Mutations in an Antibody Fv Modelled Against a ThiamineS Protein

Target, ThiamineS protein from Geobacteraceae: MELDIALFAGLRCANPDLPCCGETGFRLEVPSGTTIRALRDMLGIDPAIPLLVMVNNHHEPEESVLRADDRVAMFPPIGGG
Starting antibody Fv, heavy and light variable domains: VH: EVQLQQSGPELVQPGASVKISCKTSGYTYKYIIMHWVKQSHGKSLEWIGGIDLYFGTASYKQSFKDKATLTVDKSSSTAYMELNSLTSEDSAVYYCATRGFYYWGQGTLVTVSA VL: DILLTQSPAILSVSPGERVSFSCRASQSVDDKLHWFQQRINGSPRLLIEYANELASGIPSRFSGSGSGTDFTLTINSVESEDIADYYCQQRKGDLWTFGSGTKLEIK

Structure prediction before any mutation:
């Protein structure tokens, strides 16, 4: 399935094994059943960093399963932690 | 250079099974999807399904769910497609493709003898 | 399933001519429409991604346009190496399909 991904505020695709490496807005192919947590791992974003993740403009927990054509936005922690 | 090397042609009897391999070389991805495509003689291409080489999670076009089984061997960077209960309608060239269909294998001819 | 209808089935042109290939989807696929070339005895080769994005290594004489249901692949000056079958593919949702193909012949 394909996803539309937007990374904000200095976040970038950090996985050199993906065509998105270094990009902040891109389309990405993932297996059906991919969770938000698995997507973060694929992008090379440290799992210890708390992120705000929005799926189609709604906040979703990391265990949420993504669907085809989902728009996923990731934001780093806002000030002070 | 990324290369996809498929196993050689297969001549099989109706009702048998066949297992086709597709080995990646030249680049290793943790989250690469290997796709499988059928092309019957003189006909268009049909997407069969895809498999994640890291987790082994497969997805299938509905019409192929009972025909094809996709598996992977991570240690050899090899994807497999098994076709069961073969009939003459399964005679085709089968391709593997990856990275958004940028890279294609050379094709594997499967011929089901009458 | 989303049906992709390619027309015409055969295009016959002279070298240097401009040629256009049509792909029509039975329902909107947004911009998730891709184009492939397949030469005789060859594997498919990606030409255009997402309706209009030229794939890496593809000559600039190839271009794509359209969105929704009507899509066009164009070769602005056909060369003899362009003799091939051309297929469109849609990748919206989970039900990915290919078109029936158009054969390009050089006179």
């Amino acid at each position: 399935m394909e996803l539309d991904i937007a990374l904000f505020a200095g976040l970038r695709c950090a996985n050199p094994d993906l065509p998105c490496c270094g990009e902040t807005g891109f389309r990405l192919e993932v297996p059906s059943g991919t969770t938000i947590r698995a997507l973060r791992d694929m992008l090379g974003i440290d799992p210890a960093i708390p992120l705000l993740v929005m799926v189609n403009n709604h906040h979703e927990p990391e265990e949420s399963v993504l669907r085809a054509d989902d728009r996923v936005a990731m934001f780093p922690p806002i000030g002070g932690g | 250079e990324v290369q996809l090397q498929q196993s050689g042609p297969e001549l099989v009897q109706p009702g048998a099974s066949v297992k086709i391999s597709c080995k990646t070389s030249g680049y290793t991805y943790k989250y690469i999807i290997m796709h499988w495509v059928k092309q019957s003689h003189g006909k268009s291409l049909e997407w069969i399904g895809g498999i994640d080489l890291y987790f082994g999670t497969a997805s299938y076009k509905q019409s192929f769910k009972d025909k094809a089984t996709l598996t992977v061997d991570k240690s050899s960077s090899t994807a497999y497609m098994e076709l069961n209960s073969l009939t003459s309608e399964d005679s085709a060239v089968y391709y593997c493709a990856t990275r958004g269909f940028y890279y294609w294998g050379q094709g594997t001819l499967v011929t089901v003898s009458a | 399933d989303i049906l992709l209808t390619q027309s015409p089935a055969i295009l016959s042109v002279s070298p240097g001519e401009r040629v256009s290939f049509s792909c029509r989807a039975s329902q909107s696929v947004d911009d998730k429409l891709h184009w492939f070339q397949q030469r005789i005895n060859g594997s498919p080769r990606l030409l255009i991604e997402y309706a209009n994005e030229l794939a890496s290594g593809i000559p600039s004489r190839f271009s794509g346009s359209g969105s929704g249901t009507d899509f066009t692949l164009t070769i602005n000056s056909v060369e003899s190496e362009d003799i091939a079958d051309y297929y469109c593919q849609q990748r919206k949702g989970d039900l990915w399909t290919f078109g029936s193909g158009t054969k390009l012949e050089i006179k």

Residues were numbered sequentially along each chain, so the numbers do not follow an antibody numbering scheme. Binding was never measured here: the structures and the effects of every mutation alike came out of a structure prediction model.

The modelled site combined a strand of the target, Glu2 and Arg27 to Val30, with loop residues Asn15, Asp17, Leu18, Pro19, Pro31, Ala68 and Asp69, and with Met42 from a helix. It was therefore a mixed surface, with acidic residues around one exposed arginine and a nonpolar patch at Pro31, Leu18 and Met42.

The two chains divided this surface between them. On the heavy chain, Tyr29, Tyr31 and Ile33 of CDR-H1 covered the nonpolar patch and its surroundings, His35 hydrogen-bonded to target Glu29, and Asp52 and Thr57 of CDR-H2 lay against Pro31. The light chain handled the charges: Asp31 and Glu53 formed salt bridges with target Arg27, Arg91 with Glu2, and Lys32 with Asp69. Light Tyr50 hydrogen-bonded to Glu2 and contacted Arg27, Gly93 bonded to Asp69 through its backbone, and Trp96 rested on Glu2.

Each mutant below was built on the template, meaning the best design up to that point.

1. The first mutant combined heavy Y29F + T57E with light K32R + K92R. It ranked worse than the template in the prediction, and the starting design was kept. In the template, heavy Tyr29 touched target Asp17 and Leu18, heavy Thr57 touched Pro31, light Lys32 held Asp69 by a salt bridge, and light Lys92 made only slight contact with Asp69. The model gave no reliable placement for the mutant, so its new contacts cannot be read. Both light-chain mutations kept a positive charge and Y29F kept the aromatic ring; T57E, which introduced a charge, was the least conservative change and perhaps the likeliest cause, though nothing here isolated it.

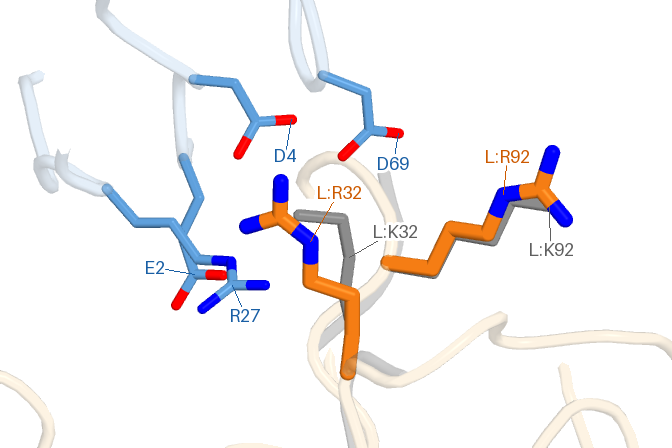
Light K32R and K92R laid onto the earlier design's pose, with target Glu2, Asp4, Arg27 and Asp69; the old side chains are gray, the new ones orange and the target's residues blue. Each close-up shows one of several predicted models, with close polar atoms joined by dashes; only those that persist from model to model count as bonds in the text.

2. Next came heavy D52E + G100Q + Y102K, and this mutant was predicted to improve binding. All three mutations entered the template. In CDR-H3, Gly100 had only grazed target Glu29, whereas Gln100 hydrogen-bonded to Glu2 and lay against Glu29. A polar side chain where glycine had none probably suited this acidic strand. Glu52 kept the contact with Pro31, and residue 102 had no lasting contact before or after. Elsewhere, heavy Tyr31 gained a hydrogen bond to Asp41, so the gain cannot be credited to Gln100 alone.

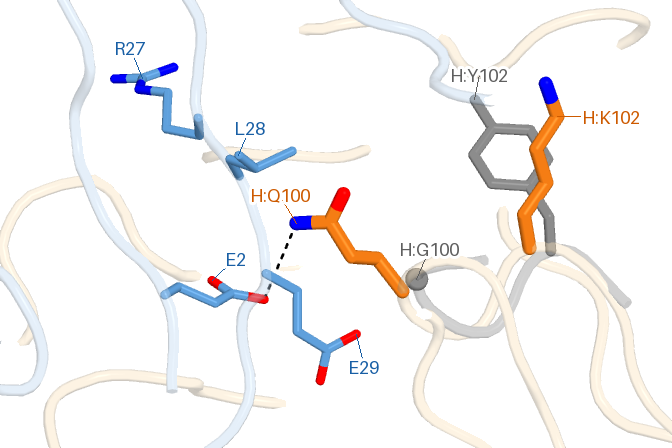
Heavy G100Q and Y102K, with target Glu2, Arg27, Leu28 and Glu29.

3. The mutant heavy Y31F + I32V with light R91N + G93L fell far behind the template in the prediction, and none of it was kept. Heavy Tyr31 had contacted target Pro31, Asp41 and Met42 and hydrogen-bonded to Asp41, while Ile32 only brushed Leu18. On the light chain, Arg91 had a salt bridge with Glu2, and Gly93 a backbone hydrogen bond to Asp69. No dependable pose was returned. Asparagine carries no charge to pair with Glu2, which may explain part of the large loss.

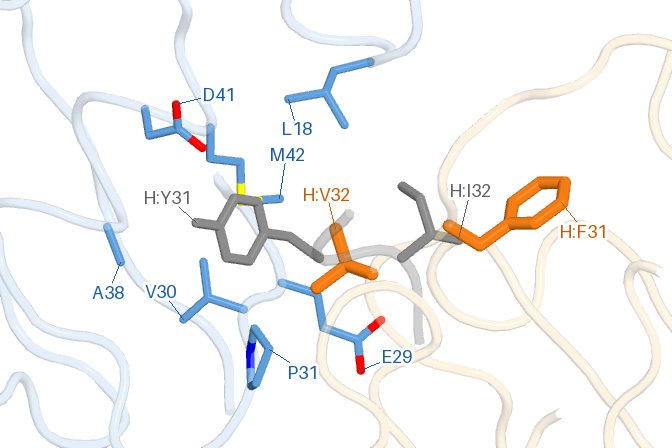
Heavy Y31F and I32V laid onto the earlier design's pose, with target Leu18, Glu29, Val30, Pro31, Ala38, Asp41 and Met42.

4. Heavy Y31D was then joined to light Y50D + K92R, for a large predicted loss; the template stood. Heavy Tyr31 had been hydrogen-bonded to target Asp41, and light Tyr50, in CDR-L2, to Glu2 while also touching Arg27. Each aspartate put a negative charge where the tyrosine had met an acidic target residue, so repulsion is a reasonable inference. The model could not place this mutant with confidence, and the two substitutions were not separated.

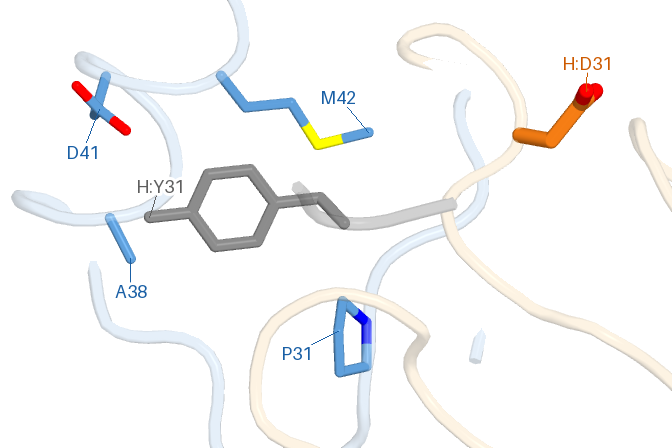
Heavy Y31D laid onto the earlier design's pose, with target Pro31, Ala38, Asp41 and Met42.

5. The mutant heavy S59L + Q100Y was predicted to impair binding severely, and the template was unchanged. Ser59, in CDR-H2, had made only marginal contact with target Ser32. Gln100 had more to lose: its hydrogen bond to Glu2 and its contact with Glu29. Tyrosine is also polar, but it is much bulkier, and may not have fitted in glutamine's place. With no trustworthy pose, that remains a guess, and S59L cannot be excluded.

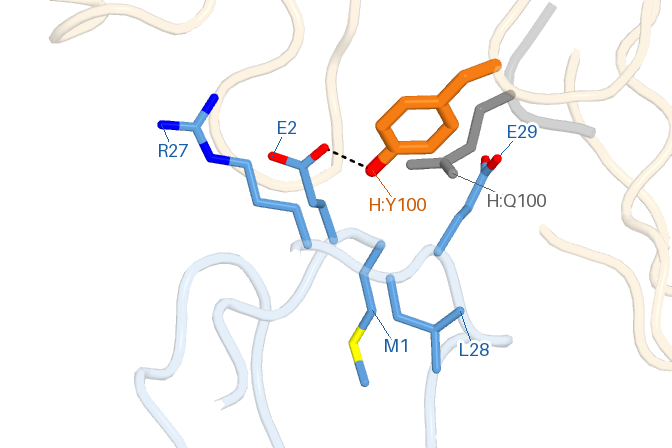
Heavy Q100Y, with target Met1, Glu2, Arg27, Leu28 and Glu29.

6. Heavy Y29F + E52D + L53N was tested with light K92R, and the mutant came out ahead in the prediction. All four mutations were carried forward, returning heavy 52 to its original aspartate. Asp52 still touched target Pro31, residue 53 had no lasting contact in either version, and Arg92 stayed at the edge of Asp69. Phe29 lost the contact with Asp17, but neighboring Tyr31 now reached Asn15, Asp17 and Leu18, giving up its hydrogen bond to Asp41. That broader contact by Tyr31 may account for the gain; which mutation brought it about is unknown.

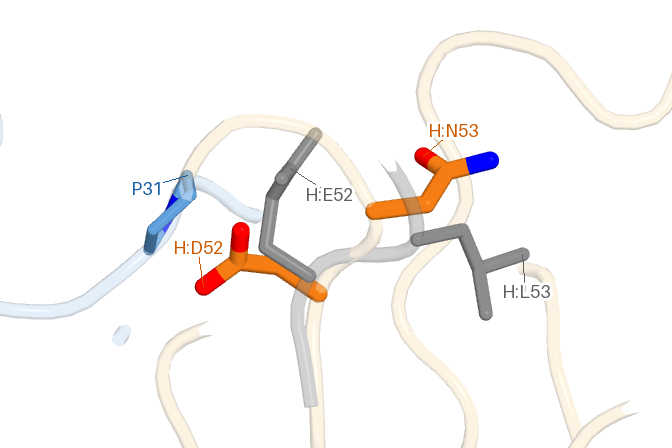
Heavy E52D and L53N, with target Pro31.

7. Four heavy-chain mutations followed, K30R + Y31M + Y54S + S59T, and the mutant ranked worse than the template, which was retained. Arg30 did gain a salt bridge with target Asp17, and Met31 covered Leu18 and Met42. Against this, Ser54 lost the contacts Tyr54 had made with Pro31 and Met42, and Arg99 lost its hydrogen bond to the backbone of Asp17 while moving onto Pro19. Serine is probably too small to replace tyrosine over the nonpolar patch. Residue 59 stayed marginal.

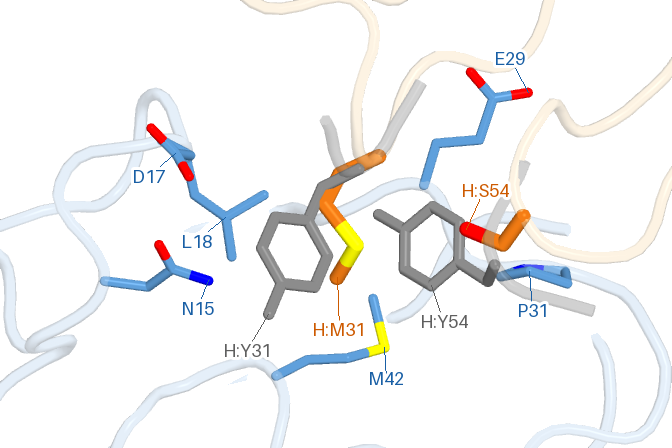
Heavy Y31M and Y54S, with target Asn15, Asp17, Leu18, Glu29, Pro31 and Met42.

8. With heavy H35L + F55W and light G93R, the prediction was a large loss, and the template carried on. His35 had hydrogen-bonded to target Glu29, Phe55 had covered Pro31, and light Gly93 had bonded to Asp69 through its backbone. The leucine side chain cannot hydrogen-bond, so the link to Glu29 would be lost, a plausible part of the damage. The pose was unreliable, leaving the shares of F55W and G93R open.

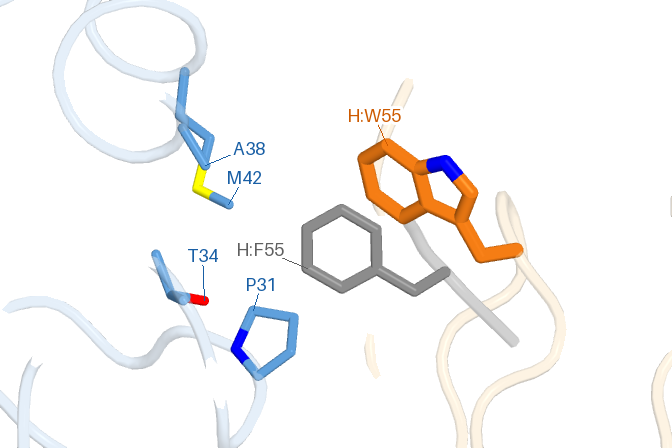
Heavy F55W laid onto the earlier design's pose, with target Pro31, Thr34, Ala38 and Met42.

9. Heavy H35Q was paired with light D31Q + E53W, and this mutant also ranked far worse, leaving the template in place. Light Asp31 and Glu53 had both formed salt bridges with target Arg27, and heavy His35 had hydrogen-bonded to Glu29. The light-chain mutations removed both negative charges facing the arginine, which probably hurt. Glutamine at heavy 35 could still hydrogen-bond, but no confident placement emerged to show whether it did.

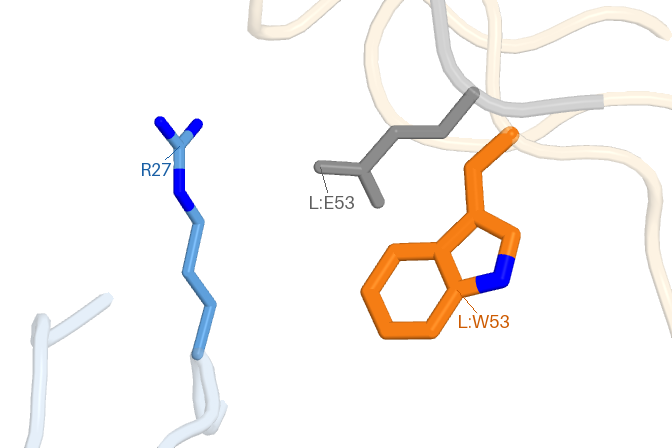
Light E53W, with target Arg27.

10. The mutant heavy F55Y + S59H with light Y50P + R91Q was far behind the template in the prediction and was dropped. Light Tyr50 had met target Glu2 and Arg27, light Arg91 had paired with Glu2, and heavy Phe55 had lain on Pro31. Glutamine is polar but uncharged, so the salt bridge to Glu2 could not survive, a likely contributor. The model offered no firm pose with which to weigh the other three mutations.

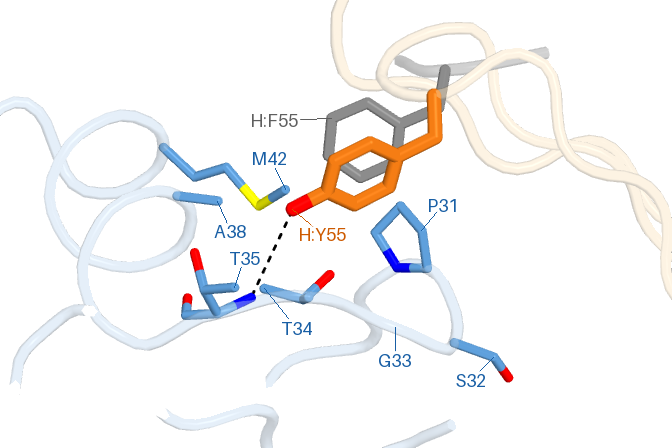
Heavy F55Y, with target Pro31, Ser32, Gly33, Thr34, Thr35, Ala38 and Met42.

11. Heavy Y31F with light R92S + G93Q gave another large predicted loss, and the template held. This time the contacts could be read. Gln93 kept the backbone hydrogen bond to target Asp69 and added one from its side chain, and light Asp94 newly touched Met1. On the heavy chain, however, Phe31 lost Asn15, Asp17 and Leu18, and Ile33 lost Val30 and Pro31. The extra light-chain contacts apparently did not make up for this, though removing one hydroxyl does not by itself explain so wide a loss.

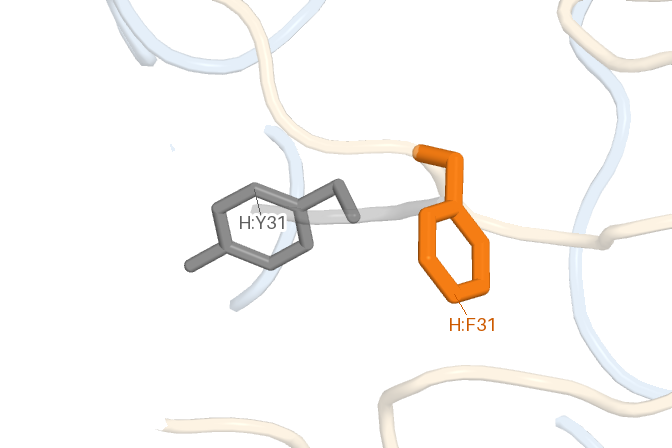
Heavy Y31F, with the old binder laid onto the new pose; no target residue is close enough to be drawn.

12. The mutant heavy T57N + light Y50W was predicted to improve binding, and both mutations joined the template. Light Trp50 gave up tyrosine's hydrogen bond to target Glu2 but contacted both Glu2 and Arg27. The larger aromatic surface may suit this spot better. Heavy 57 had no lasting contact before or after, so the interface does not show what T57N contributed. Heavy Tyr31 also gained a hydrogen bond to Asn15.

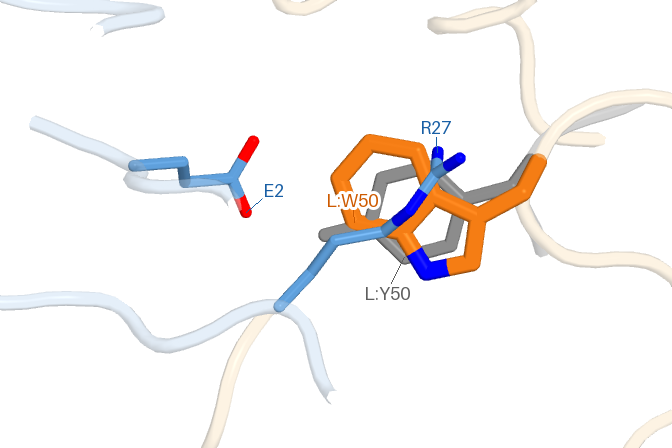
Light Y50W, with target Glu2 and Arg27.

13. Heavy I33V was combined with light R91D, and the mutant ranked far worse; the template stayed. Heavy Ile33 had covered target Glu29, Val30 and Pro31, and valine is only slightly smaller. R91D was more drastic, swapping a positive partner of Glu2 for a negative one, so charge repulsion is the likelier reason. No reliable pose was available to confirm it.

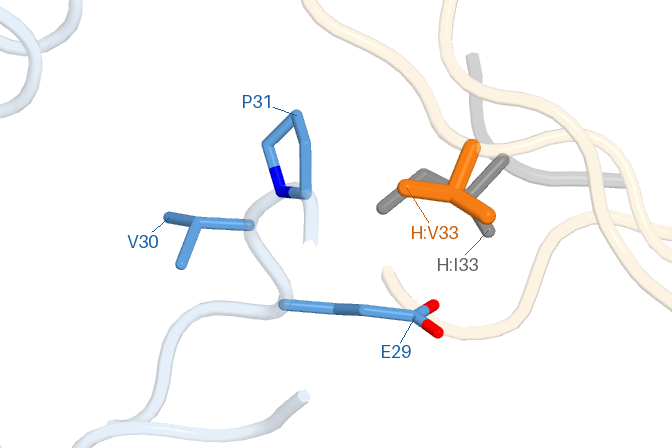
Heavy I33V, with target Glu29, Val30 and Pro31.

14. Heavy Y27F with light R91P was likewise predicted to impair binding greatly, and neither mutation was kept. Pro91 still touched target Glu2 but, being uncharged, lost the salt bridge, the probable main cost. Light Asp94 gained hydrogen bonds to Ser32 and to the backbone of Met1. Meanwhile heavy Tyr31 lost its hydrogen bond to Asn15, Tyr54 its contact with Pro31, and residue 27 its slight contact with Asp17 and Leu18.

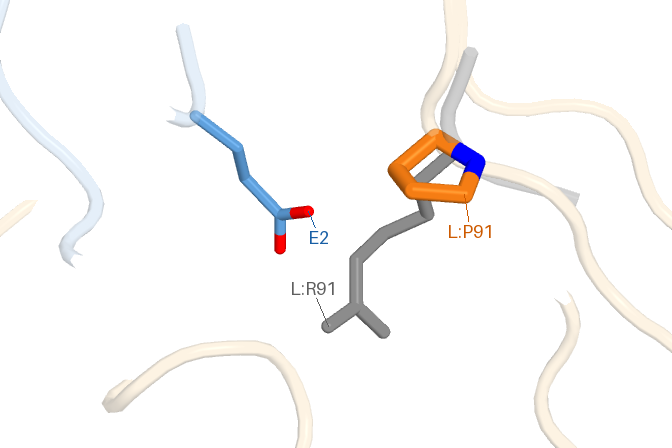
Light R91P, with target Glu2.

15. In the mutant heavy I32A + light W50Y + N52S, the prediction showed a loss, and the template was retained. Tyr50 recovered the hydrogen bond to target Glu2 and still touched Arg27, but no longer lay against Glu2. Heavy Tyr54 also lost Pro31. Tyrosine's smaller aromatic surface is a fair explanation, matching the opposite change at this position earlier. Heavy 32 and light 52 had no lasting contacts in either version.

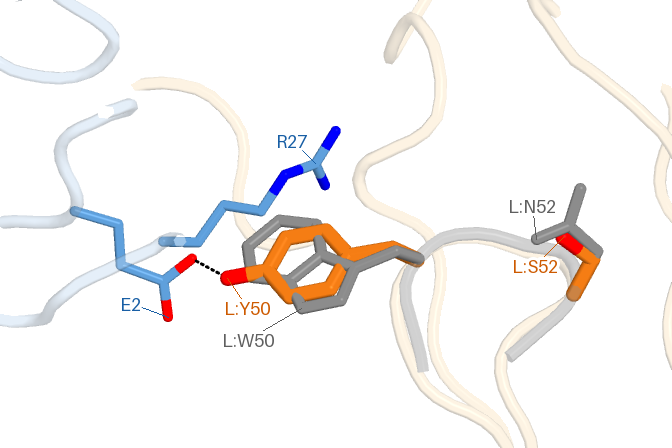
Light W50Y and N52S, with target Glu2 and Arg27.

16. Heavy D52W + light W50Q came out far behind in the prediction, so the template was unchanged. Heavy Trp52 touched target Glu29, Val30 and Pro31, more than Asp52 had, and light Lys32 gained a salt bridge with Asp4. But heavy Ile33 lost Val30 and Pro31, Tyr31 lost its hydrogen bond to Asn15, and light Gln50 kept only a trace of contact with Arg27. The bulky Trp52 may have displaced Ile33, while glutamine lacked the aromatic surface of Trp50.

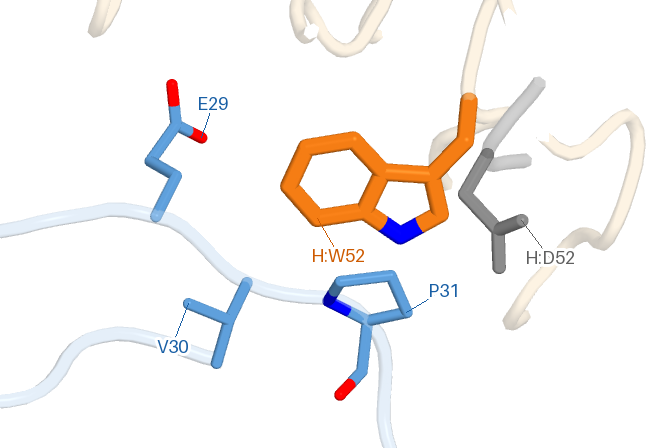
Heavy D52W, with target Glu29, Val30 and Pro31.

17. Heavy K30G + D52F ranked worse than the template, and neither mutation was adopted. Phe52 touched target Pro31 and Met42, and light Glu53 gained a salt bridge with Arg27. Yet heavy Tyr31 lost both its contact and its hydrogen bond with Asn15, and Tyr54 lost Pro31. The large phenylalanine probably disturbed its neighbors. Residue 30 had no lasting contact in either version.

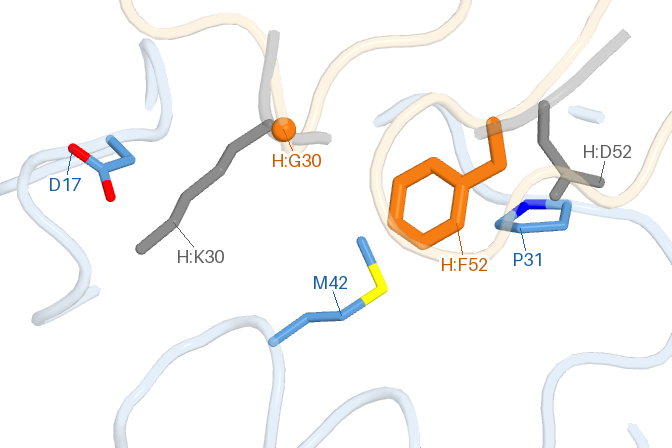
Heavy D52F and K30G, with target Asp17, Pro31 and Met42.

The best design overall was therefore the mutant that introduced heavy T57N and light Y50W. Relative to the start it carried heavy Y29F + L53N + T57N + G100Q + Y102K and light Y50W + K92R, and it was predicted to rank far better.

Final antibody Fv, heavy and light variable domains: VH: EVQLQQSGPELVQPGASVKISCKTSGYTFKYIIMHWVKQSHGKSLEWIGGIDNYFGNASYKQSFKDKATLTVDKSSSTAYMELNSLTSEDSAVYYCATRQFKYWGQGTLVTVSA VL: DILLTQSPAILSVSPGERVSFSCRASQSVDDKLHWFQQRINGSPRLLIEWANELASGIPSRFSGSGSGTDFTLTINSVESEDIADYYCQQRRGDLWTFGSGTKLEIK

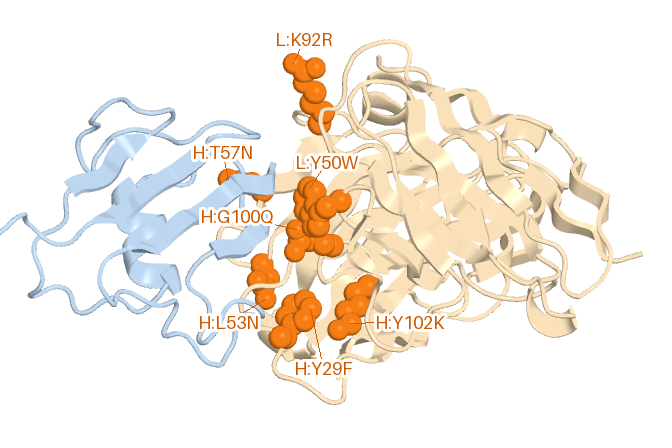
The whole final complex, with the target in pale blue, the binder in pale orange, and side chains that differ from the start shown as orange spheres.

What the predictions favor for this target is a light chain that answers its charges and a heavy chain that covers its nonpolar patch. Light 91 should be a positively charged arginine facing target Glu2: every mutant with Asn, Gln, Asp or Pro there ranked far worse, though always alongside other mutations. Acidic Asp31 and Glu53 suit Arg27, and Lys32 suits Asp69, on thinner evidence. Light 50 favors a large aromatic, with tryptophan ahead of tyrosine in both directions tested. Light 93 is best left as glycine, since Leu, Arg and Gln all appeared in much poorer mutants.

On the heavy chain, Tyr31 should keep both its ring and its hydroxyl, as Phe, Asp and Met all came with losses. His35 for Glu29, Ile33 for the Val30 and Pro31 stretch, and Tyr54 and Phe55 for Pro31 also look worth keeping, although none was tested alone. Position 100 favors glutamine over glycine or tyrosine, and position 52 a short acidic residue over a large aromatic. Heavy Phe29 and light Arg92 appeared in both better and worse mutants, so they seem tolerated rather than decisive.

The predictions advise against losing or reversing charge opposite Glu2, and against adding bulk at heavy 52 merely to gain contact. Several poorer mutants gained a salt bridge or a hydrogen bond while Tyr31, Ile33 or Tyr54 lost their hold, so a new contact is best judged by what happens to its neighbors.